The starting design is a 117-residue nanobody directed at a bacterial thioesterase domain-containing protein. Every structure and binding outcome described here is computed, and none is measured.

Target sequence: MRKFELKRSDFSYSYKVATRWKDMDSYGHVNNATYLTYFEDARITMIKKWKLKEKSLIVASIKVDYLAQIKHPSSLEVCAKVSRVGGSSFDVLSYIFEEGGDKPVAVSTIVVVCFDYERQRPVRVFPQILEEVKE

Starting nanobody: DVQLVESGGGVVQPGGSLRLSCVASGYTISDSRLGWYRQAPGKEREKVAHIKTTGRTNYADSAKGRFTISRDESKNTVYLQMNSLRPEDTAAYYCRARDLYTDPVYWGQGTLVTVSS

Computed backbone of the complex, before any changes:
């Protein structure tokens, strides 16, 4: 795998999760859909630190690259950062690492839109998000 | 025109406290990373503290535990509460704002803090 070379230290946020027996499918590996919940928990934890108004963000798209299978029991670290900022949207890049591993088992890019729920319109990206990518 | 105006400096004994204020005009501080810097005679200007748009703060090692940066968006003002002052804190203190959308940096004119017996 020549792609996906970022290390844990390249991410601003991390979230630890232990797998559950329920996470596995009938083949004995974590179900692909369950990975989305791991990514979501990390993303929500990151976003809460921004202290935005409720109902200010909407997910527009999710891409997941599944790189290795996970078996229960496993301790995972989901690392996240803002990787791109546009006019009204931003990307969240996340890697999942198994404990003790240095290569990701899955990678996600999630496009999130800053959104006015009352007016049902995108708005300019919030300054808290701009600050994530500025020194 | 954007202006940052500091106040609250003065002369205080070691162990004393001061509260610095920086009022912004022509500019909304909610769009900025805000900070306090200081420059002692013969030294380079150094960061004392900054506060991010999230409210998260960062302090220089020399200020940790003694100084508190805060802001009040309704008054368009950033503060520096300085406690347990020491002679080495003697400096001109400057307010700094960096606009996150357009990226300019604004500085105040400074307020002098002297800590002496």
């Amino acid at each position: 795998m020549r792609k996906f070379e970022l290390k844990r230290s390249d991410f601003s946020y991390s979230y630890k999760v232990a797998t559950r027996w329920k996470d596995m499918d009938s083949y004995g590996h974590v179900n692909n859909a369950t990975y989305l919940t791991y990514f979501e928990d990390a993303r929500i934890t990151m976003i809460k630190k921004w202290k935005l108004k409720e109902k200010s963000l909407i997910v527009a798209s999710i891409k997941v690259d599944y790189l290795a299978q996970i078996k229960h029991p496993s301790s995972l670290e989901v690392c996240a950062k803002v990787s791109r900022v546009g006019g009204s949207s931003f990307d969240v890049l996340s890697y999942i690492f198994e404990e003790g591993g240095d290569k990701p088992v899955a990678v996600s890019t999630i496009v999130v839109v800053c959104f006015d729920y009352e007016r049902q319109r995108p708005v300019r990206v919030f300054p808290q998000i701009l600050e994530e990518v500025k020194e | 025109d954007v202006q940052l105006v500091e106040s609250g400096g003065g002369v205080v004994q070691p162990g004393g406290s001061l509260r610095l204020s920086c009022v912004a005009s022509g500019y909304t501080i909610s769009d900025s990373r805000l900070g306090w810097y200081r420059q002692a005679p013969g030294k380079e200007r150094e960061k004392v503290a900054h506060i991010k748009t999230t409210g998260r703060t960062n302090y220089a090692d020399s200020a940790k535990g003694r100084f508190t940066i805060s802001r009040d968006e309704s008054k368009n003002t950033v503060y520096l509460q300085m406690n347990s002052l020491r002679p080495e804190d003697t400096a001109a203190y400057y307010c700094r704002a960096r606009d996150l959308y357009t990226d300019p940096v604004y500085w105040g004119q400074g307020t002098l803090v002297t800590v002496s017996s």

Residues are numbered sequentially along each chain, not by an antibody scheme. The nanobody sits on the target's C-terminal helix and flanking loops. In CDR1, Arg33 forms a salt bridge with target Glu131 and hydrogen bonds to the backbone of Lys134 and Glu135. In CDR2, Lys52 and Thr53 also meet Glu131, while Thr54 rests against target Trp50 and Gln128. In CDR3, Leu100 and Tyr101 cover the area around target Pro127, and Asp103 pairs with target Lys134.

Each variant is made from the best design so far, called the parent, and compared with it.

## Variant 1: K52S

Problem: Is the K52S variant worth synthesizing if the goal is tighter binding?

Solution: No, it is predicted to bind far worse. In the parent, CDR2's Lys52 lies against target Glu131, but with serine the model finds no reliable placement for the nanobody. Serine gives up both length and positive charge, and either could matter beside a glutamate. The parent stays.

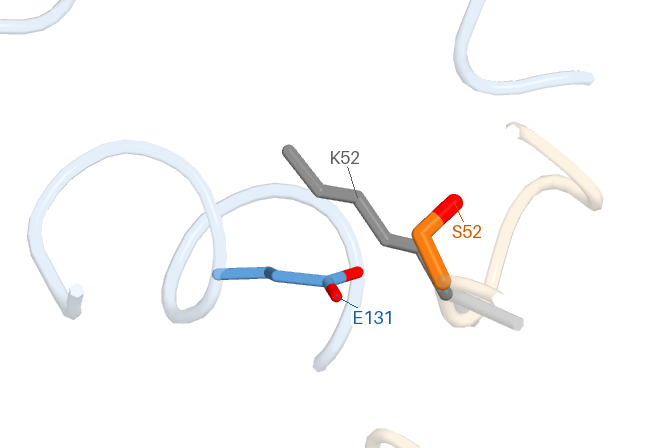
K52S beside target Glu131, with the old side chain gray, the new one orange and target residues blue. Here and below, any dashes link polar atoms that lie close in one sampled model; some don't hold up in repeat predictions, and the text doesn't count them.

## Variant 2: L100I

Problem: Does L100I hurt the nanobody's binding?

Solution: Yes, predicted binding suffers badly, and the edit is dropped. Leu100 in CDR3 touches target Pro127 and Glu131, and its backbone hydrogen bonds to Lys134. The variant has no dependable docked structure. Isoleucine is just as hydrophobic but branches closer to the backbone, which suggests that this spot selects for shape.

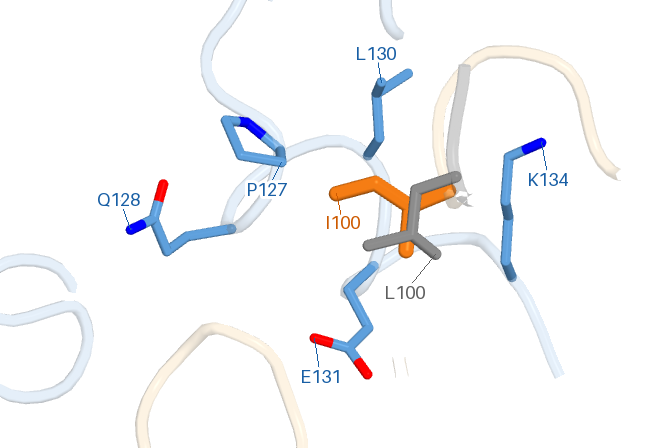
L100I laid onto the parent's pose, near target Pro127, Glu131 and Lys134.

## Variant 3: R98F

Problem: Is the R98F variant a poorer binder than the parent?

Solution: No, it is predicted to be about equivalent. Arg98 in CDR3 only grazes target Lys134 and Glu135. Phenylalanine settles against Lys134, and the binder's Leu100 gains contact with that lysine too. A ring can suit lysine's long hydrocarbon stem, but the added contact brings no clear benefit, so the parent stays.

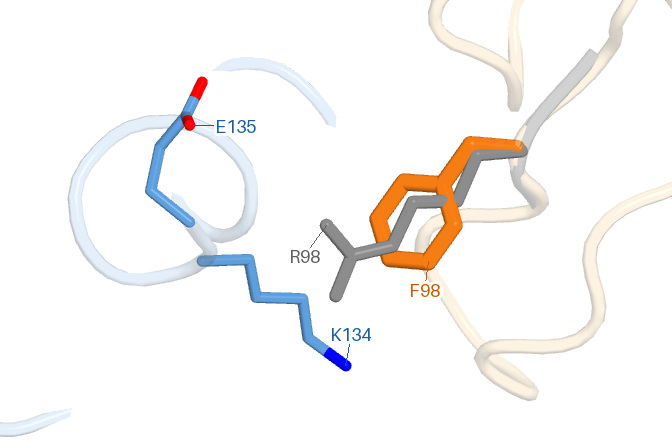
R98F with target Lys134 and Glu135.

## Variant 4: L100I, Y101F, D103G

Problem: Do L100I, Y101F and D103G together give better affinity than the parent has?

Solution: No, predicted affinity is far poorer, and none is kept. Besides changing Leu100, these CDR3 edits remove the hydroxyl of Tyr101, which hydrogen bonds to the backbone of target Val125, and the charge that pairs Asp103 with target Lys134. No trustworthy complex emerges. L100I alone does comparable damage, so the other two edits cannot be judged.

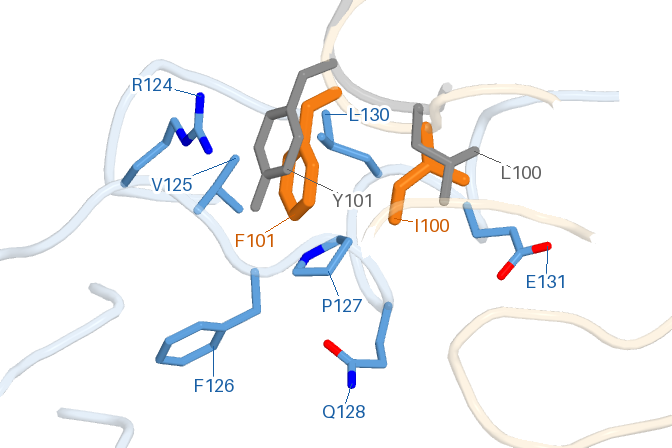
Y101F and L100I laid onto the parent's pose, near target Arg124, Val125, Pro127 and Glu131.

## Variant 5: K52L, T54S, D99N

Problem: Does the variant with K52L, T54S and D99N retain less affinity than the parent?

Solution: Yes, it is predicted to retain less, and it is set aside. In CDR2, Leu52 still meets target Glu131, while Ser54 keeps target Trp50 but loses Gln128. CDR3's position 99 makes no lasting contact either way. A new hydrogen bond from binder Arg56 to target Tyr13 does not compensate, and no single edit can be blamed.

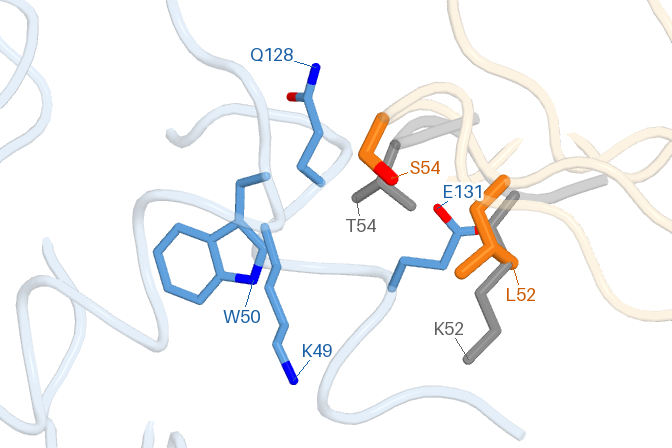
T54S and K52L near target Trp50, Gln128 and Glu131.

## Variant 6: R33S, L100H, D103W

Problem: If R33S, L100H and D103W were made, would you expect a stronger or weaker binder?

Solution: Much weaker, by prediction, so the parent stays. The edits remove two salt bridges, from binder Arg33 to target Glu131 and from binder Asp103 to target Lys134. They also put a polar ring where Leu100 meets target Pro127. The nanobody no longer docks convincingly, and any of these losses could be responsible.

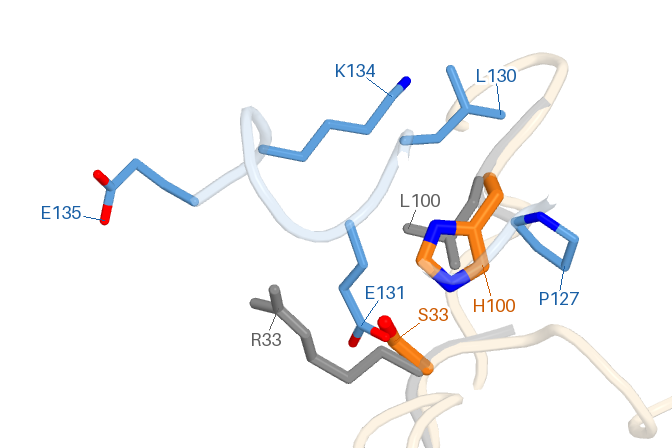
L100H and R33S laid onto the parent's pose, near target Pro127, Glu131, Lys134 and Glu135.

## Variant 7: T28P

Problem: Is the T28P variant worth making in pursuit of tighter binding?

Solution: Yes, it is predicted to bind better, and it becomes the parent. Neither threonine nor proline at this CDR1 position holds a steady contact with the target, so contacts do not explain the gain. Proline restricts the backbone and may help hold the loop in a useful shape.

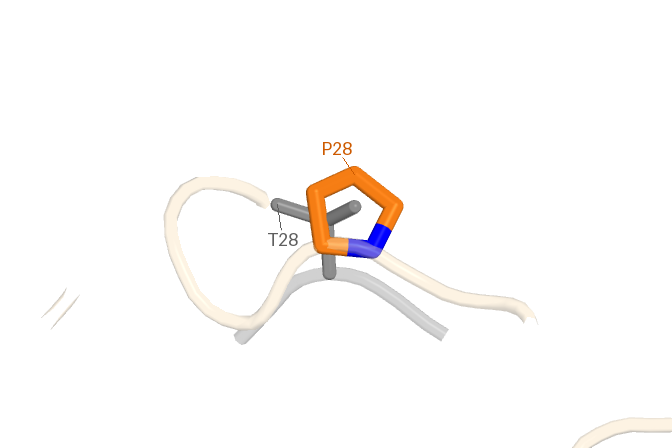
T28P, with no target residue close enough to be drawn.

## Variant 8: T54S, R56S, R98Y

Problem: Do T54S, R56S and R98Y together hurt binding?

Solution: No, they are predicted to help, and all three are carried forward. In the parent, CDR2's Arg56 lies against target Lys49, bringing two positive charges together. Serine withdraws from that contact, plausibly relieving repulsion. Ser54 keeps target Trp50 and lets go of Gln128, while Tyr98 leans on target Lys134, which arginine only skimmed.

Unedited residues gain too. Binder Thr53 now touches target Pro127 and hydrogen bonds to the backbone of Gln128, and binder Leu100 adds contact with Lys134. The credit belongs to the set, since no edit is isolated.

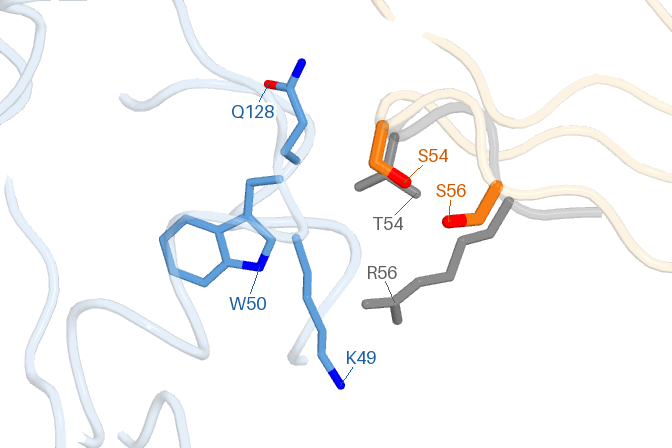
T54S and R56S near target Lys49, Trp50 and Gln128.

## Variant 9: Y101R

Problem: Does Y101R make a poorer binder than the parent?

Solution: No, the two are predicted to be comparable, and tyrosine stays. Like Tyr101, arginine touches target Arg124 and Leu130 and hydrogen bonds to the backbone of Val125. However, it brings a like charge near Arg124, and both it and binder Leu100 lose contact with target Pro127. Reach and a hydrogen bond donor may matter more here than the ring.

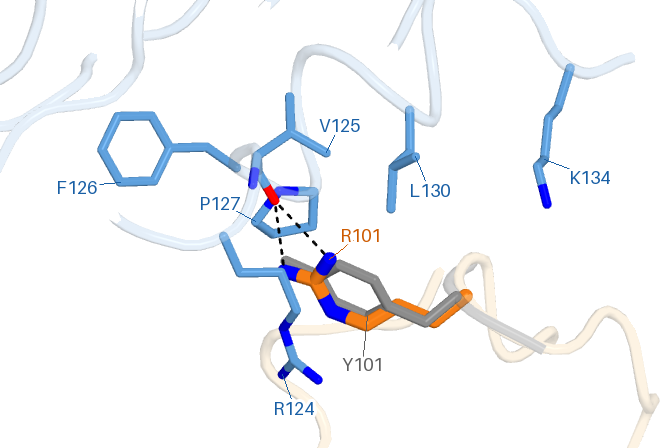
Y101R near target Arg124, Val125, Pro127 and Leu130.

## Variant 10: S54G

Problem: Does S54G give better affinity than the parent has?

Solution: No, predicted affinity is poorer, so serine stays. Binder Ser54 rests against target Trp50, whereas glycine only brushes Lys49, Trp50, Lys51 and Gln128. Removing the side chain probably costs a useful contact and may loosen CDR2.

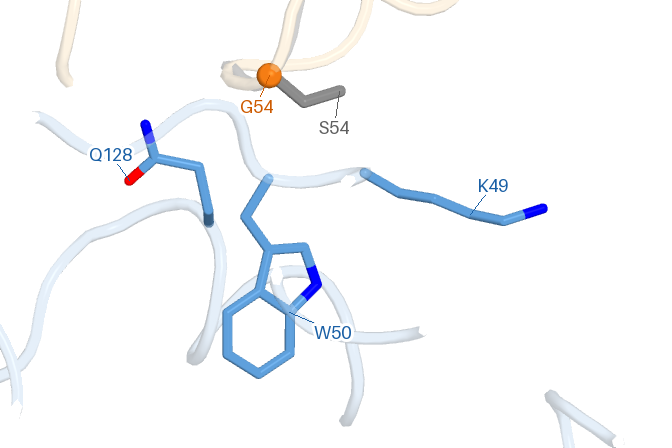
S54G near target Lys49, Trp50 and Gln128.

## Variant 11: S54V

Problem: Does the S54V variant retain less affinity than the parent?

Solution: Yes, it is expected to retain less, and it is not kept. Valine holds on to target Trp50 and adds Gln128, but binder Thr53 loses its hydrogen bond to the Gln128 backbone. That bond is also absent with threonine at 54, which suggests that a branched side chain keeps the loop from settling in.

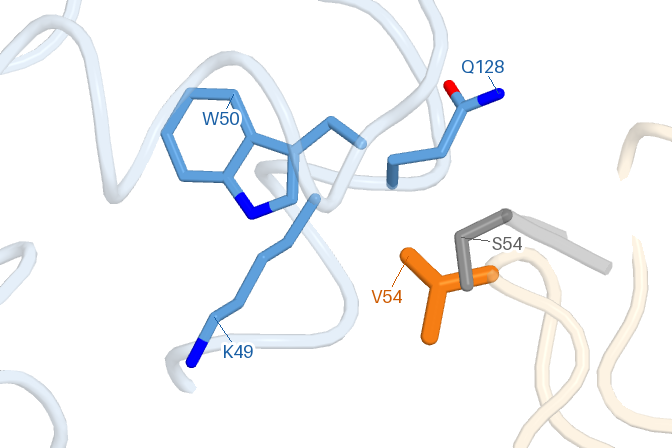
S54V near target Lys49, Trp50 and Gln128.

## Variant 12: D31G, T53I, Y101N

Problem: With D31G, T53I and Y101N, would you call the result a stronger or weaker binder?

Solution: Far weaker, as modelled, and the parent stays. In the parent, CDR1's Asp31 forms a salt bridge with target Arg124, which glycine cannot make. Isoleucine lacks the hydroxyl that lets Thr53 bond with target Glu131, and asparagine is probably too short to reach target Val125 as Tyr101 does. The variant finds no credible binding position, and the three effects cannot be separated.

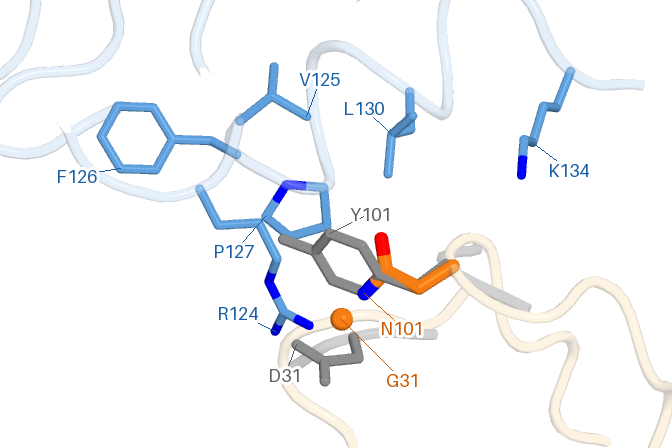
Y101N and D31G laid onto the parent's pose, near target Arg124, Val125, Pro127 and Leu130.

## Variant 13: K52L, S56R, Y98R

Problem: Is the variant with K52L, S56R and Y98R worth synthesizing for tighter binding?

Solution: No, it is predicted to bind worse, and it is dropped. Leu52 maintains contact with target Glu131, but the restored arginines engage little: Arg56 grazes target Tyr13 and Lys49, and Arg98 grazes Lys134. Binder Leu100 also loses its close fit against Lys134. Positive charges near the target's lysines may be unwelcome, though K52L could share the blame.

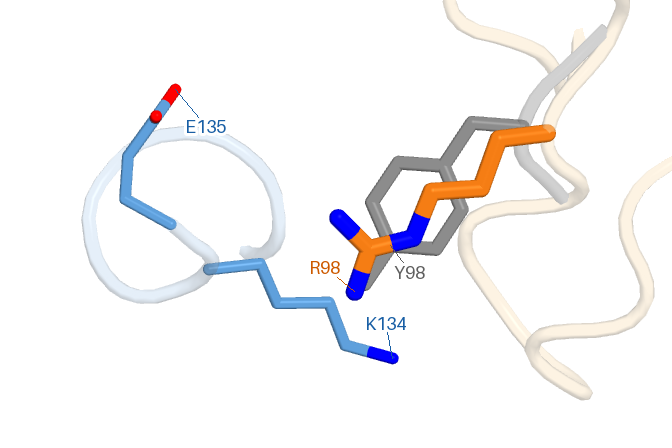
Y98R with target Lys134 and Glu135.

## Variant 14: S30E

Problem: Does S30E hurt the nanobody's binding?

Solution: No, predicted binding is essentially unchanged, so the parent stays. Serine and glutamate at this CDR1 position both make only glancing contact with target Pro127. The new charge finds no partner, which probably explains why it matters so little.

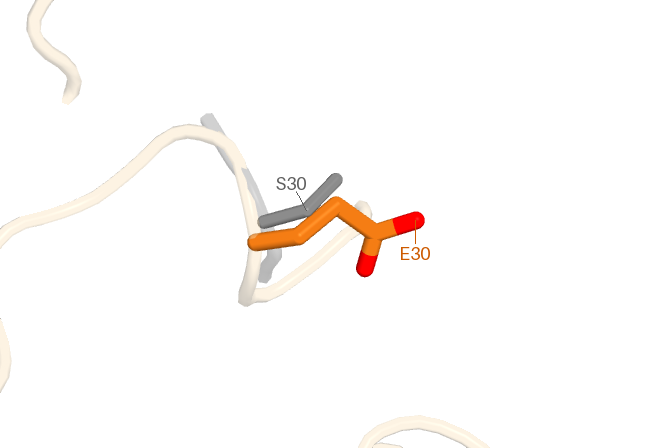
S30E, with no target residue close enough to be drawn.

## Variant 15: T53S, S54K, L100F

Problem: Is the variant with T53S, S54K and L100F a poorer binder than the parent?

Solution: Yes, a far poorer one by prediction, and none of the edits is kept. Binder Leu100 by now nestles among target Pro127, Leu130, Glu131 and Lys134, where phenylalanine may be too bulky. Ser53 lacks threonine's methyl group beside target Pro127 and Gln128, and Lys54 puts a long, positive side chain near target Trp50 and its flanking lysines. The model cannot place this variant with confidence, and any of the three could be the cause.

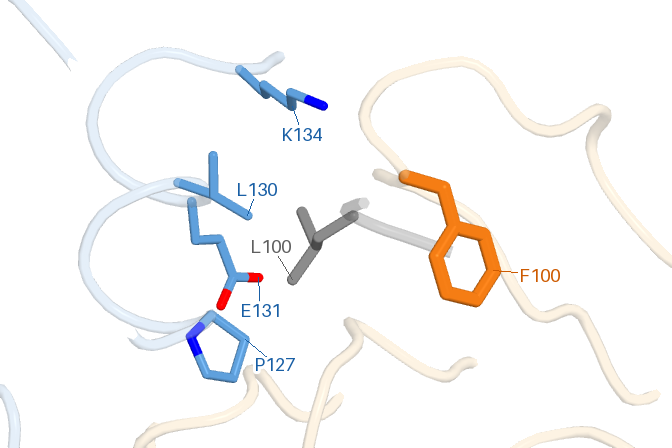
L100F laid onto the parent's pose, near target Pro127, Leu130, Glu131 and Lys134.

## Variant 16: K52Y

Problem: Does K52Y give better affinity than the parent has?

Solution: No, predicted affinity is about equal, and lysine stays. Tyrosine lies against target Glu131 just as lysine does. Taken with the heavy loss from K52S, this suggests that position 52 needs a sizeable side chain more than a positive charge.

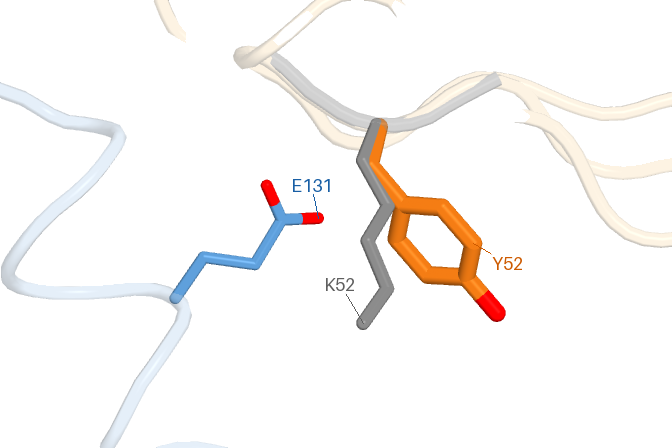
K52Y beside target Glu131.

## Variant 17: P104R

Problem: Does the P104R variant retain less affinity than the parent?

Solution: No, it is predicted to hold more, and it becomes the parent. Neither residue at this CDR3 position keeps a contact with the target, so the interface offers no direct explanation. Replacing proline may let the loop adjust around the neighbouring Asp103.

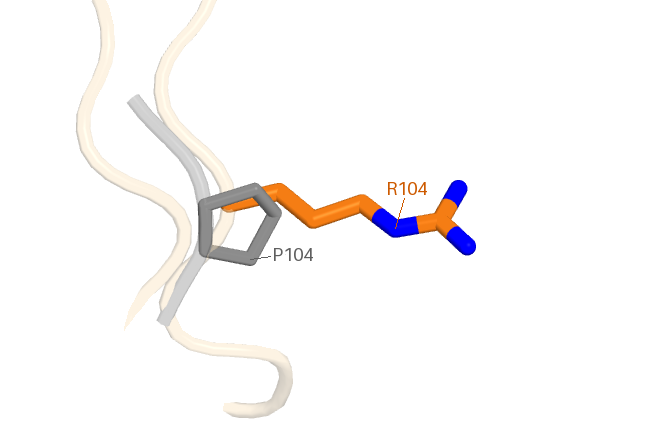
P104R, with no target residue close enough to be drawn.

## The resulting design

The best design carries T28P, T54S, R56S, R98Y and P104R. It is predicted to bind far better than the start, with a confidently modelled interface.

Final nanobody: DVQLVESGGGVVQPGGSLRLSCVASGYPISDSRLGWYRQAPGKEREKVAHIKTSGSTNYADSAKGRFTISRDESKNTVYLQMNSLRPEDTAAYYCRAYDLYTDRVYWGQGTLVTVSS

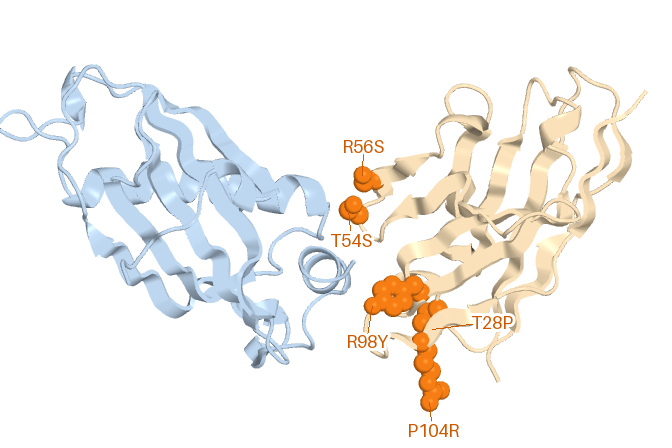
The whole final complex, with the target pale blue, the binder pale orange and side chains that differ from the start as orange spheres.

## What this target wants

The predictions favor a binder that surrounds target Glu131, with Arg33 supplying a salt bridge, Thr53 hydrogen bonds, and position 52 a large side chain such as lysine or tyrosine. They favor leucine at 100 and a long hydrogen bond donor at 101, tyrosine or arginine, reaching the backbone of target Val125. Binder Asp31 and Asp103 complement target Arg124 and Lys134, although their contributions, like those of Arg33 and Thr53, are never tested alone.

Beside target Trp50, serine at binder position 54 fares better than glycine or valine. Serine at 56 and tyrosine at 98 are favored in combination with it, perhaps because they keep positive charge away from target Lys49 and Lys134. Pro28 and Arg104 improve predicted binding without steady target contact.

The predictions argue against shrinking position 52 to serine, reshaping Leu100 even to isoleucine, or removing several polar interface contacts at once.